Antibody recognition of an Mrr-like N-terminal domain

A tryptophan on a helix was the most distinctive residue of this site, offering a broad aromatic face among charged side chains and a loop bearing methionine and glycines. It belonged to the target, a restriction system protein from Pseudomonadota containing an Mrr-like N-terminal domain. The binder was an antibody Fv.

Target sequence: MQDYDLPQIAIDELIRLAKEVGTPIEDRPEFQILWDERLIMGGDKKRVHITQRGKSWLQRRGFIPS

Starting antibody: VH: QVQLQESGPGLVKPSETLSLTCTVSGGSVNNRGGDLGWIRQPPGKGLEWIGSIYGRDDEVYNPSLKSRVTISVDTSKNQFSLKMNSMTAADTAVYYCARYELLKLRGSFYGYALFPLYWGQGTLVTVSS VL: QSALTQPPSVSGAPGQRVAISCTGSSAYTDLVDDLHWYQQLPRTAPKLLIYGTDNRPSGVPDRFSGSQSGTSASLVITGLQPEDEADYFCQSLEVINELHVFGTGTKVTVL

Predicted complex (target, then binder):
Amino acid sequence: MQDYDLPQIAIDELIRLAKEVGTPIEDRPEFQILWDERLIMGGDKKRVHITQRGKSWLQRRGFIPS
Amino acid sequence: QVQLQESGPGLVKPSETLSLTCTVSGGSVNNRGGDLGWIRQPPGKGLEWIGSIYGRDDEVYNPSLKSRVTISVDTSKNQFSLKMNSMTAADTAVYYCARYELLKLRGSFYGYALFPLYWGQGTLVTVSS
Amino acid sequence: QSALTQPPSVSGAPGQRVAISCTGSSAYTDLVDDLHWYQQLPRTAPKLLIYGTDNRPSGVPDRFSGSQSGTSASLVITGLQPEDEADYFCQSLEVINELHVFGTGTKVTVL
């Protein structure tokens, strides 16, 4: 797994997406890394999902339980 | 320009293991934001996704094939590989390697789409005794 | 059994309009909300025509267009040309399980 930091606002969004399924996300520069690292995915205009990679990133850092 | 080329045997006996390699040129196998994958097409039929790998260790496989498929990456050779065990006649197909790209969709609320953009030319693998 | 179903074939004369549908099965209707289209000429690899439902890459003729309505997406070819005779596939990503799904394929015949 790659070692990189996320901006706090991106961490908060990733945590929200771990608890919610298929929700909209704002188009913000701080979220670009979530897409680039494939921590989130979405094809539907309003349904963005956390990926397994995104969940693993949070789990390794203790933001959500294993 | 990114180019992919499959290599490996064109003939495999039943019950044996298929080994294919995809060589990437004009770009890196270690491309962030995209997956490397294998897709097959039986003669005269549709496309079937076999599996994909992001980086060296994030693998996703078609559930119907998962028990007998392994995809791996060799960054030093700029290659990635498919291993498929227990081949049968039903596995006869053209095998494509592909690189998926992550592209932004129009509009600020649409996110990104991940789709196979670069394809190898394909290699026919026949399973026959 | 495929999550994305297409008609097996469509045909048209040169200059005509043809449309190819791609329909999500009942459990996968959201796949058509962000759907990609490929053209496959005989004995060649697929080539991207449309991504994200209606985005046309540079180099693809403007007679190819895409749209989506309800549980179905469509690829439309206007001004049909002899070189458009090919197989056409839709493709989407089922994001919850990260599954890459191809449609059943449509053969376009130019009469």

All complex structures were computed, and every effect on binding was estimated from those models rather than measured. Antibody residues are marked heavy or light, and all others belong to the target. Numbering is sequential along each chain and follows no antibody scheme.

In the starting model, heavy Leu102 and Tyr112 lay against target Trp35, while light Leu93 and Val95 covered target Met41. Salt bridges joined heavy Arg32, Asp35, Asp58 and Lys104 to target Glu37, Arg38, Arg53 and Asp27, respectively. Each variant was compared with the parent sequence, the best design up to that point, and only improvements were carried forward.

The predicted affinity of the variant with heavy R32G and Y110E came out even with the parent sequence. Heavy Gly32 in CDR-H1 gave up the salt bridge to Glu37. In CDR-H3, heavy Tyr110 had grazed Asp44, and the glutamate only brushed Lys45, Lys46 and Val48. Light Glu98 also lost its hydrogen bond to the Gln52 backbone. Either these contacts were worth little, or the substitutions offset each other.

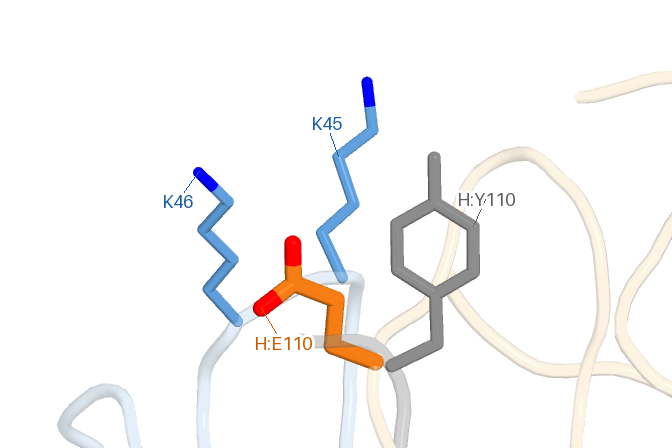
Heavy Y110E is shown near target Lys45 and Lys46, with the old side chain gray, the new one orange and target residues blue. Only one of the repeated predictions is pictured each time, with dashes for its possible hydrogen bonds; the text counts only contacts that most of the models share.

The heavy D57I variant was expected to keep the affinity of the parent sequence. This CDR-H2 position exchanged a faint contact with Met1 for one with Arg60, and the antibody shifted. Arg53 lost its contact with heavy Tyr54 and its salt bridge to heavy Asp58, while light Ile96 and Glu98 settled against target Val21 and Gln52, perhaps in compensation.

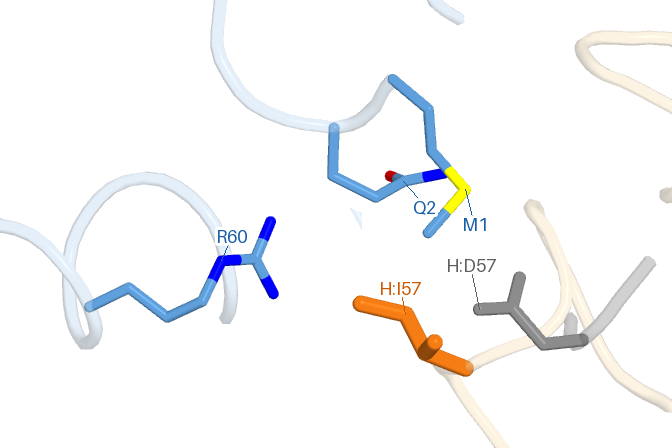
Heavy D57I is shown with target Met1, Gln2 and Arg60.

When light L93F was made, predicted binding stayed put. Leucine and phenylalanine both rested against Met41 from CDR-L3, suggesting that the smaller hydrophobic side chain already served the methionine adequately.

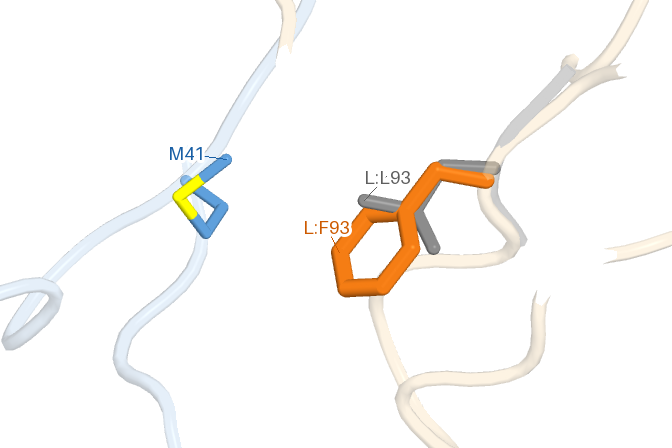
Light L93F is shown beside target Met41.

With light V95Y, computed binding came out about equal to that of the parent sequence. The tyrosine preserved this CDR-L3 position's contacts with Met41 and His49 and also reached Gly42. There was room for a ring, but no evident reward for it.

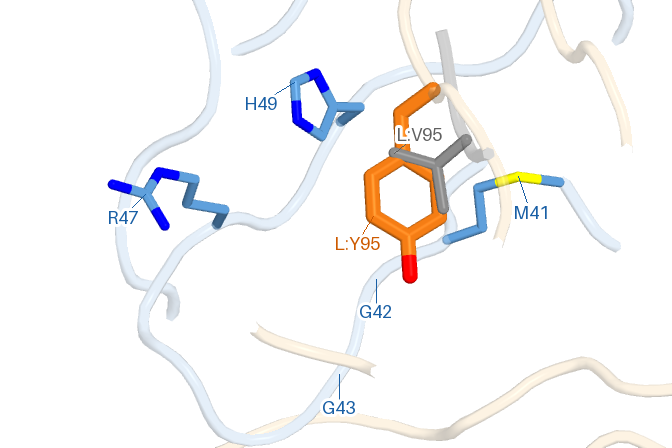
Light V95Y is shown with target Met41, Gly42, Gly43, Arg47 and His49.

The model suggested that heavy D58E did not affect recognition of the target. The longer acid stayed against Arg53 but lost the salt bridge, which passed to heavy Asp57 as that residue also met Met1. Neighbouring carboxylates in CDR-H2 could apparently stand in for each other.

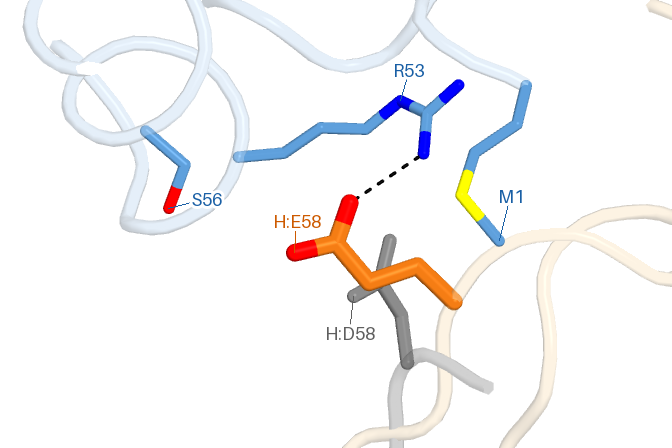
Heavy D58E is shown with target Met1, Arg53 and Ser56.

The predicted affinity of the heavy Y54F variant, set against the parent sequence, came out ahead. The CDR-H2 tyrosine had leaned on Arg53, whereas phenylalanine engaged Glu37 and Arg38 as well. Heavy Tyr110 also gained a contact with Ile25. Charged side chains have hydrocarbon stems, and removing the hydroxyl may have let the ring settle among them without burying a polar group. The substitution was kept.

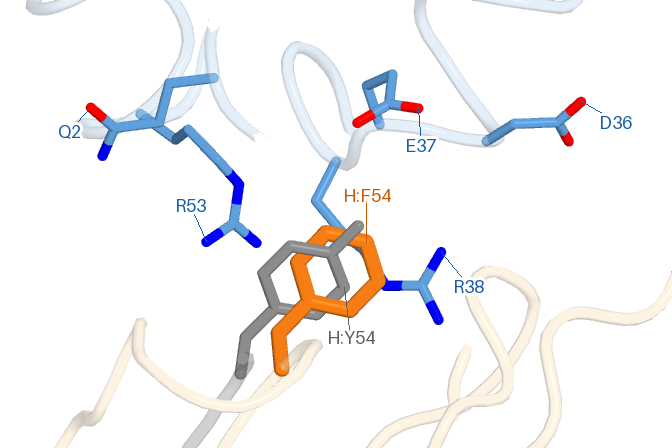
Heavy Y54F is shown with target Gln2, Asp36, Glu37, Arg38 and Arg53.

The heavy G111S variant was predicted to gain affinity. The CDR-H3 glycine had only skimmed Trp35, but serine formed a hydrogen bond to the backbone of Gly43. A glycine leaves its main chain accessible, which probably suited a short polar partner. This variant became the parent sequence.

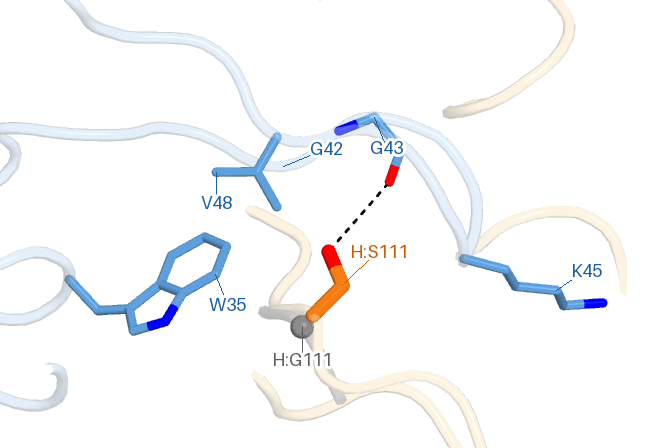
Heavy G111S is shown with target Trp35, Gly42, Gly43, Lys45 and Val48.

When heavy F109I and light E98D were made together, modelled binding went down. Heavy Phe109 in CDR-H3 had lain against Lys46, and isoleucine found no lasting partner. In CDR-L3, light Asp98 touched Gln52 and kept the hydrogen bond to its backbone, but no longer reached Met41 or Thr51. Heavy Tyr110 also lost a hydrogen bond to Trp35. New contacts from heavy Leu102 to Met41 and light Ile96 to Gln52 evidently did not compensate. Both substitutions shortened a side chain, and either could have caused the decline.

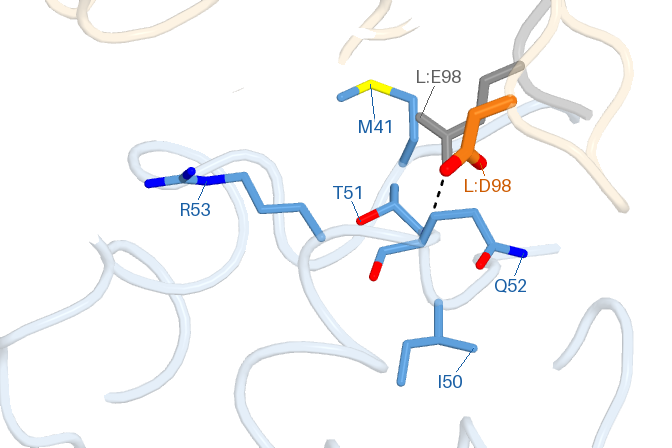
Light E98D is shown with target Met41, Ile50, Thr51, Gln52 and Arg53.

With heavy K104R and light D34W, predicted binding came out stronger than for the parent sequence. The CDR-H3 arginine preserved the salt bridge to Asp27. In CDR-L1, light Asp34 had contacted Gly43, and tryptophan spread across Gly43 and Asp44. Nearby, heavy Ser111 closed against Gly43, light Asp30 reached Arg47, and light Asp33 moved its packing from Asp44 to Gly42. Replacing an acid near Asp44 with a flat ring plausibly improved both charge balance and fit, although neither substitution was tested alone. Both were carried forward.

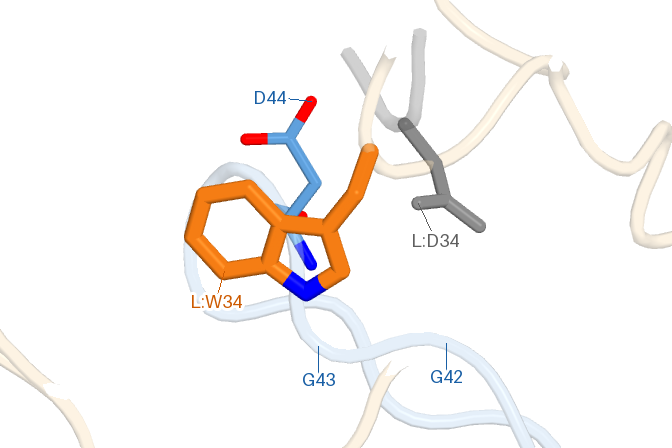
Light D34W is shown with target Gly42, Gly43 and Asp44.

The model suggested that heavy Y110F hindered recognition of the target. Tyrosine had rested on Asp27, while phenylalanine touched Ile25, Glu26 and Trp35 too, so the contacts did not explain the loss. A preference for polarity was possible, since glutamate had been tolerated here in an earlier paired variant. The same hydroxyl removal that helped at heavy position 54 was unfavorable in this setting.

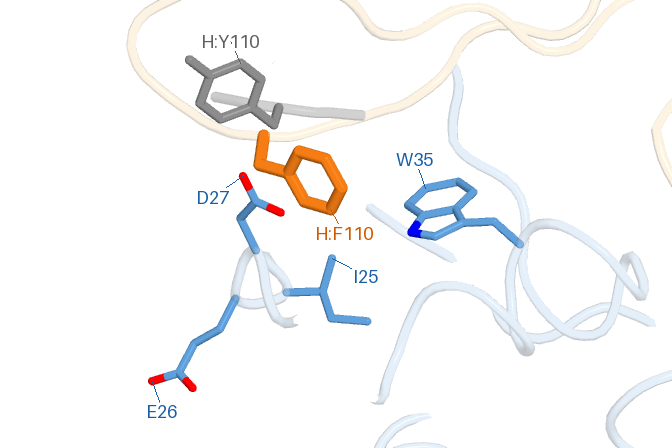
Heavy Y110F is shown with target Ile25, Glu26, Asp27 and Trp35.

The computed affinity of the heavy Y112R variant came out behind that of the parent sequence. Arginine remained against Trp35 but lacked the CDR-H3 tyrosine's hydrogen bond to Gln32. Also lost were the salt bridge from heavy Arg104 to Asp27, the contact of heavy Phe109 with Lys46, and the hydrogen bond from light Asp33 to the Gly43 backbone. The rigid ring may therefore have helped position the surrounding loops.

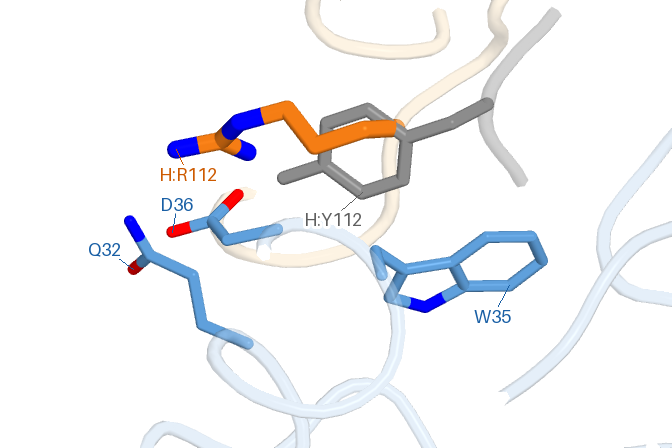
Heavy Y112R is shown with target Gln32, Trp35 and Asp36.

The variant combining heavy Y110F and Y112R was predicted to lose affinity. Heavy Phe110 made a backbone hydrogen bond to Asp27 and extended its contacts to Arg28 and Pro29. Heavy Arg112 now held the hydrogen bond to Gln32 but left Trp35. In neither variant did arginine do both jobs of the tyrosine, which may partly explain the result.

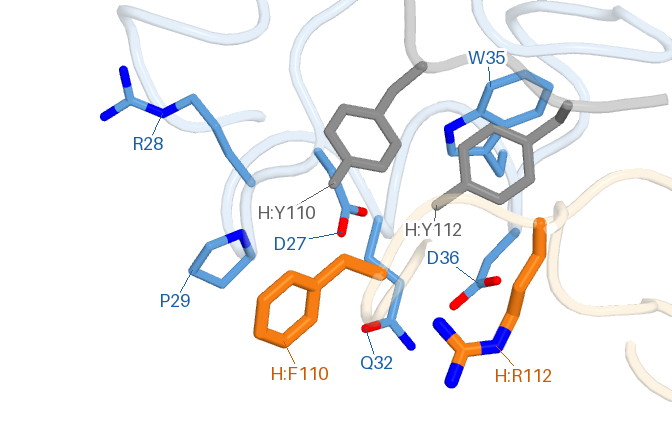
Heavy Y110F and Y112R are shown with target Asp27, Arg28, Pro29, Gln32, Trp35 and Asp36, with the old antibody superimposed on the new pose.

When heavy V60I was made, expected binding held steady. Neither side chain at this CDR-H2 position made a sustained contact with the target, so the extra carbon presumably had nothing to act on. The parent sequence was retained.

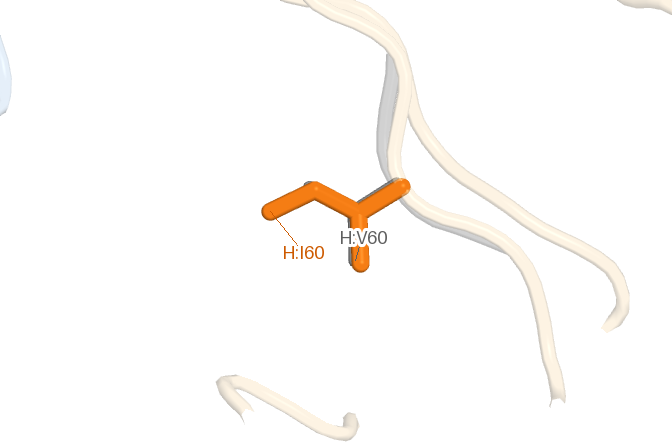
Heavy V60I is shown with no target residue near enough to draw.

With heavy G34S and light V32S, predicted binding came out far weaker than for the parent sequence. Heavy position 34 in CDR-H1 only grazed Arg38 before and after. Light position 32 in CDR-L1 traded a marginal contact with Asp44 for equally faint ones with Gly42, Gly43 and Arg47. The clearer changes lay elsewhere: heavy Phe109 moved from Lys46 to Asp27, heavy Ser111 lost its packing against Gly43, and light Asp30 lost its own against Arg47. One or both of the original residues may have supported loop shape, but their roles could not be separated.

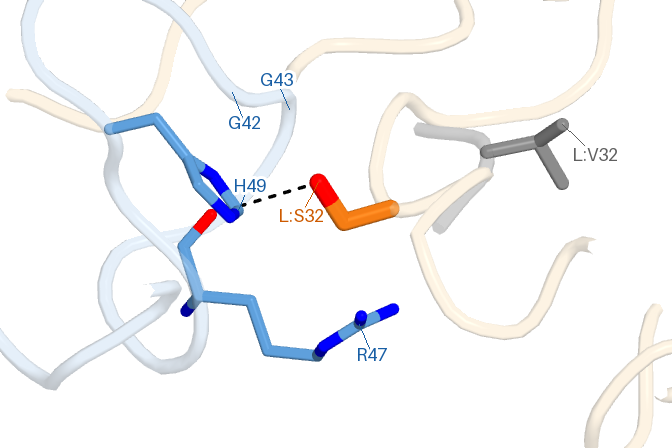
Light V32S is shown with target Gly42, Gly43, Arg47 and His49, with the old antibody superimposed on the new pose.

The model suggested that light D33N severely hindered recognition of the target. The CDR-L1 aspartate had sat against Gly42 and hydrogen-bonded to the backbone of Gly43 and Asp44, despite the nearby negative charge of Asp44. Asparagine removed that repulsion but kept only a glancing contact with Gly43, and heavy Ser111 also lost its packing there. A carboxylate can accept hydrogen bonds from successive backbone amides, and that grip probably mattered much more than the charge penalty.

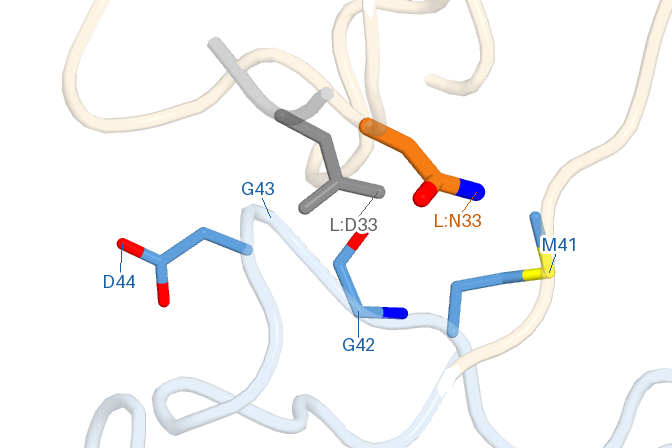
Light D33N is shown with target Met41, Gly42, Gly43 and Asp44.

The best design carried heavy Y54F, K104R and G111S together with light D34W. Its interface was modelled with confidence, and its predicted binding was far better than that of the starting antibody.

Final antibody: VH: QVQLQESGPGLVKPSETLSLTCTVSGGSVNNRGGDLGWIRQPPGKGLEWIGSIFGRDDEVYNPSLKSRVTISVDTSKNQFSLKMNSMTAADTAVYYCARYELLRLRGSFYSYALFPLYWGQGTLVTVSS VL: QSALTQPPSVSGAPGQRVAISCTGSSAYTDLVDWLHWYQQLPRTAPKLLIYGTDNRPSGVPDRFSGSQSGTSASLVITGLQPEDEADYFCQSLEVINELHVFGTGTKVTVL

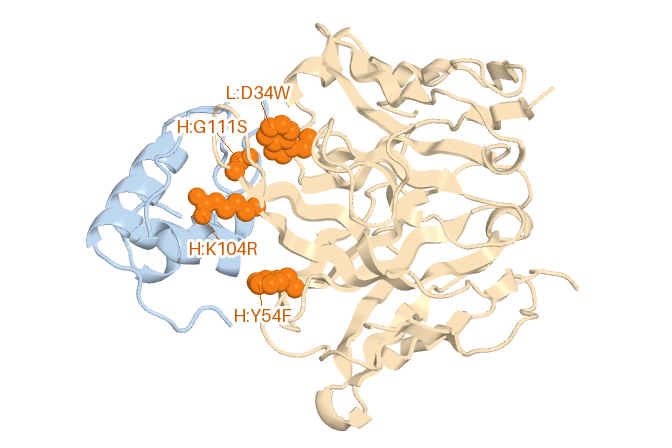
The final complex is shown with the target pale blue, the antibody pale orange and the side chains that differ from the start as orange spheres.

Overall, the predictions favored a close fit to the target loop from Gly42 to Asp44, with a carboxylate at light 33 to bind its backbone and a small serine at heavy 111. Tryptophan at light 34 covered the same loop and was favored together with arginine at heavy 104, opposite Asp27. Around Trp35, Gln32 and Asp27, the models preferred tyrosines at heavy 112 and 110. Arg38 and Arg53 were best met by phenylalanine at heavy 54, with acids at heavy 35 and 58 pairing with their charges. Met41 accepted hydrophobic side chains at light 93 and 95, with no predicted gain from enlarging them.

The predictions disfavored asparagine at light 33, phenylalanine at heavy 110 and arginine at heavy 112. They also weighed against shortening heavy Phe109 and light Glu98 together, and strongly against replacing both heavy Gly34 and light Val32 with serine, even though those positions scarcely met the target.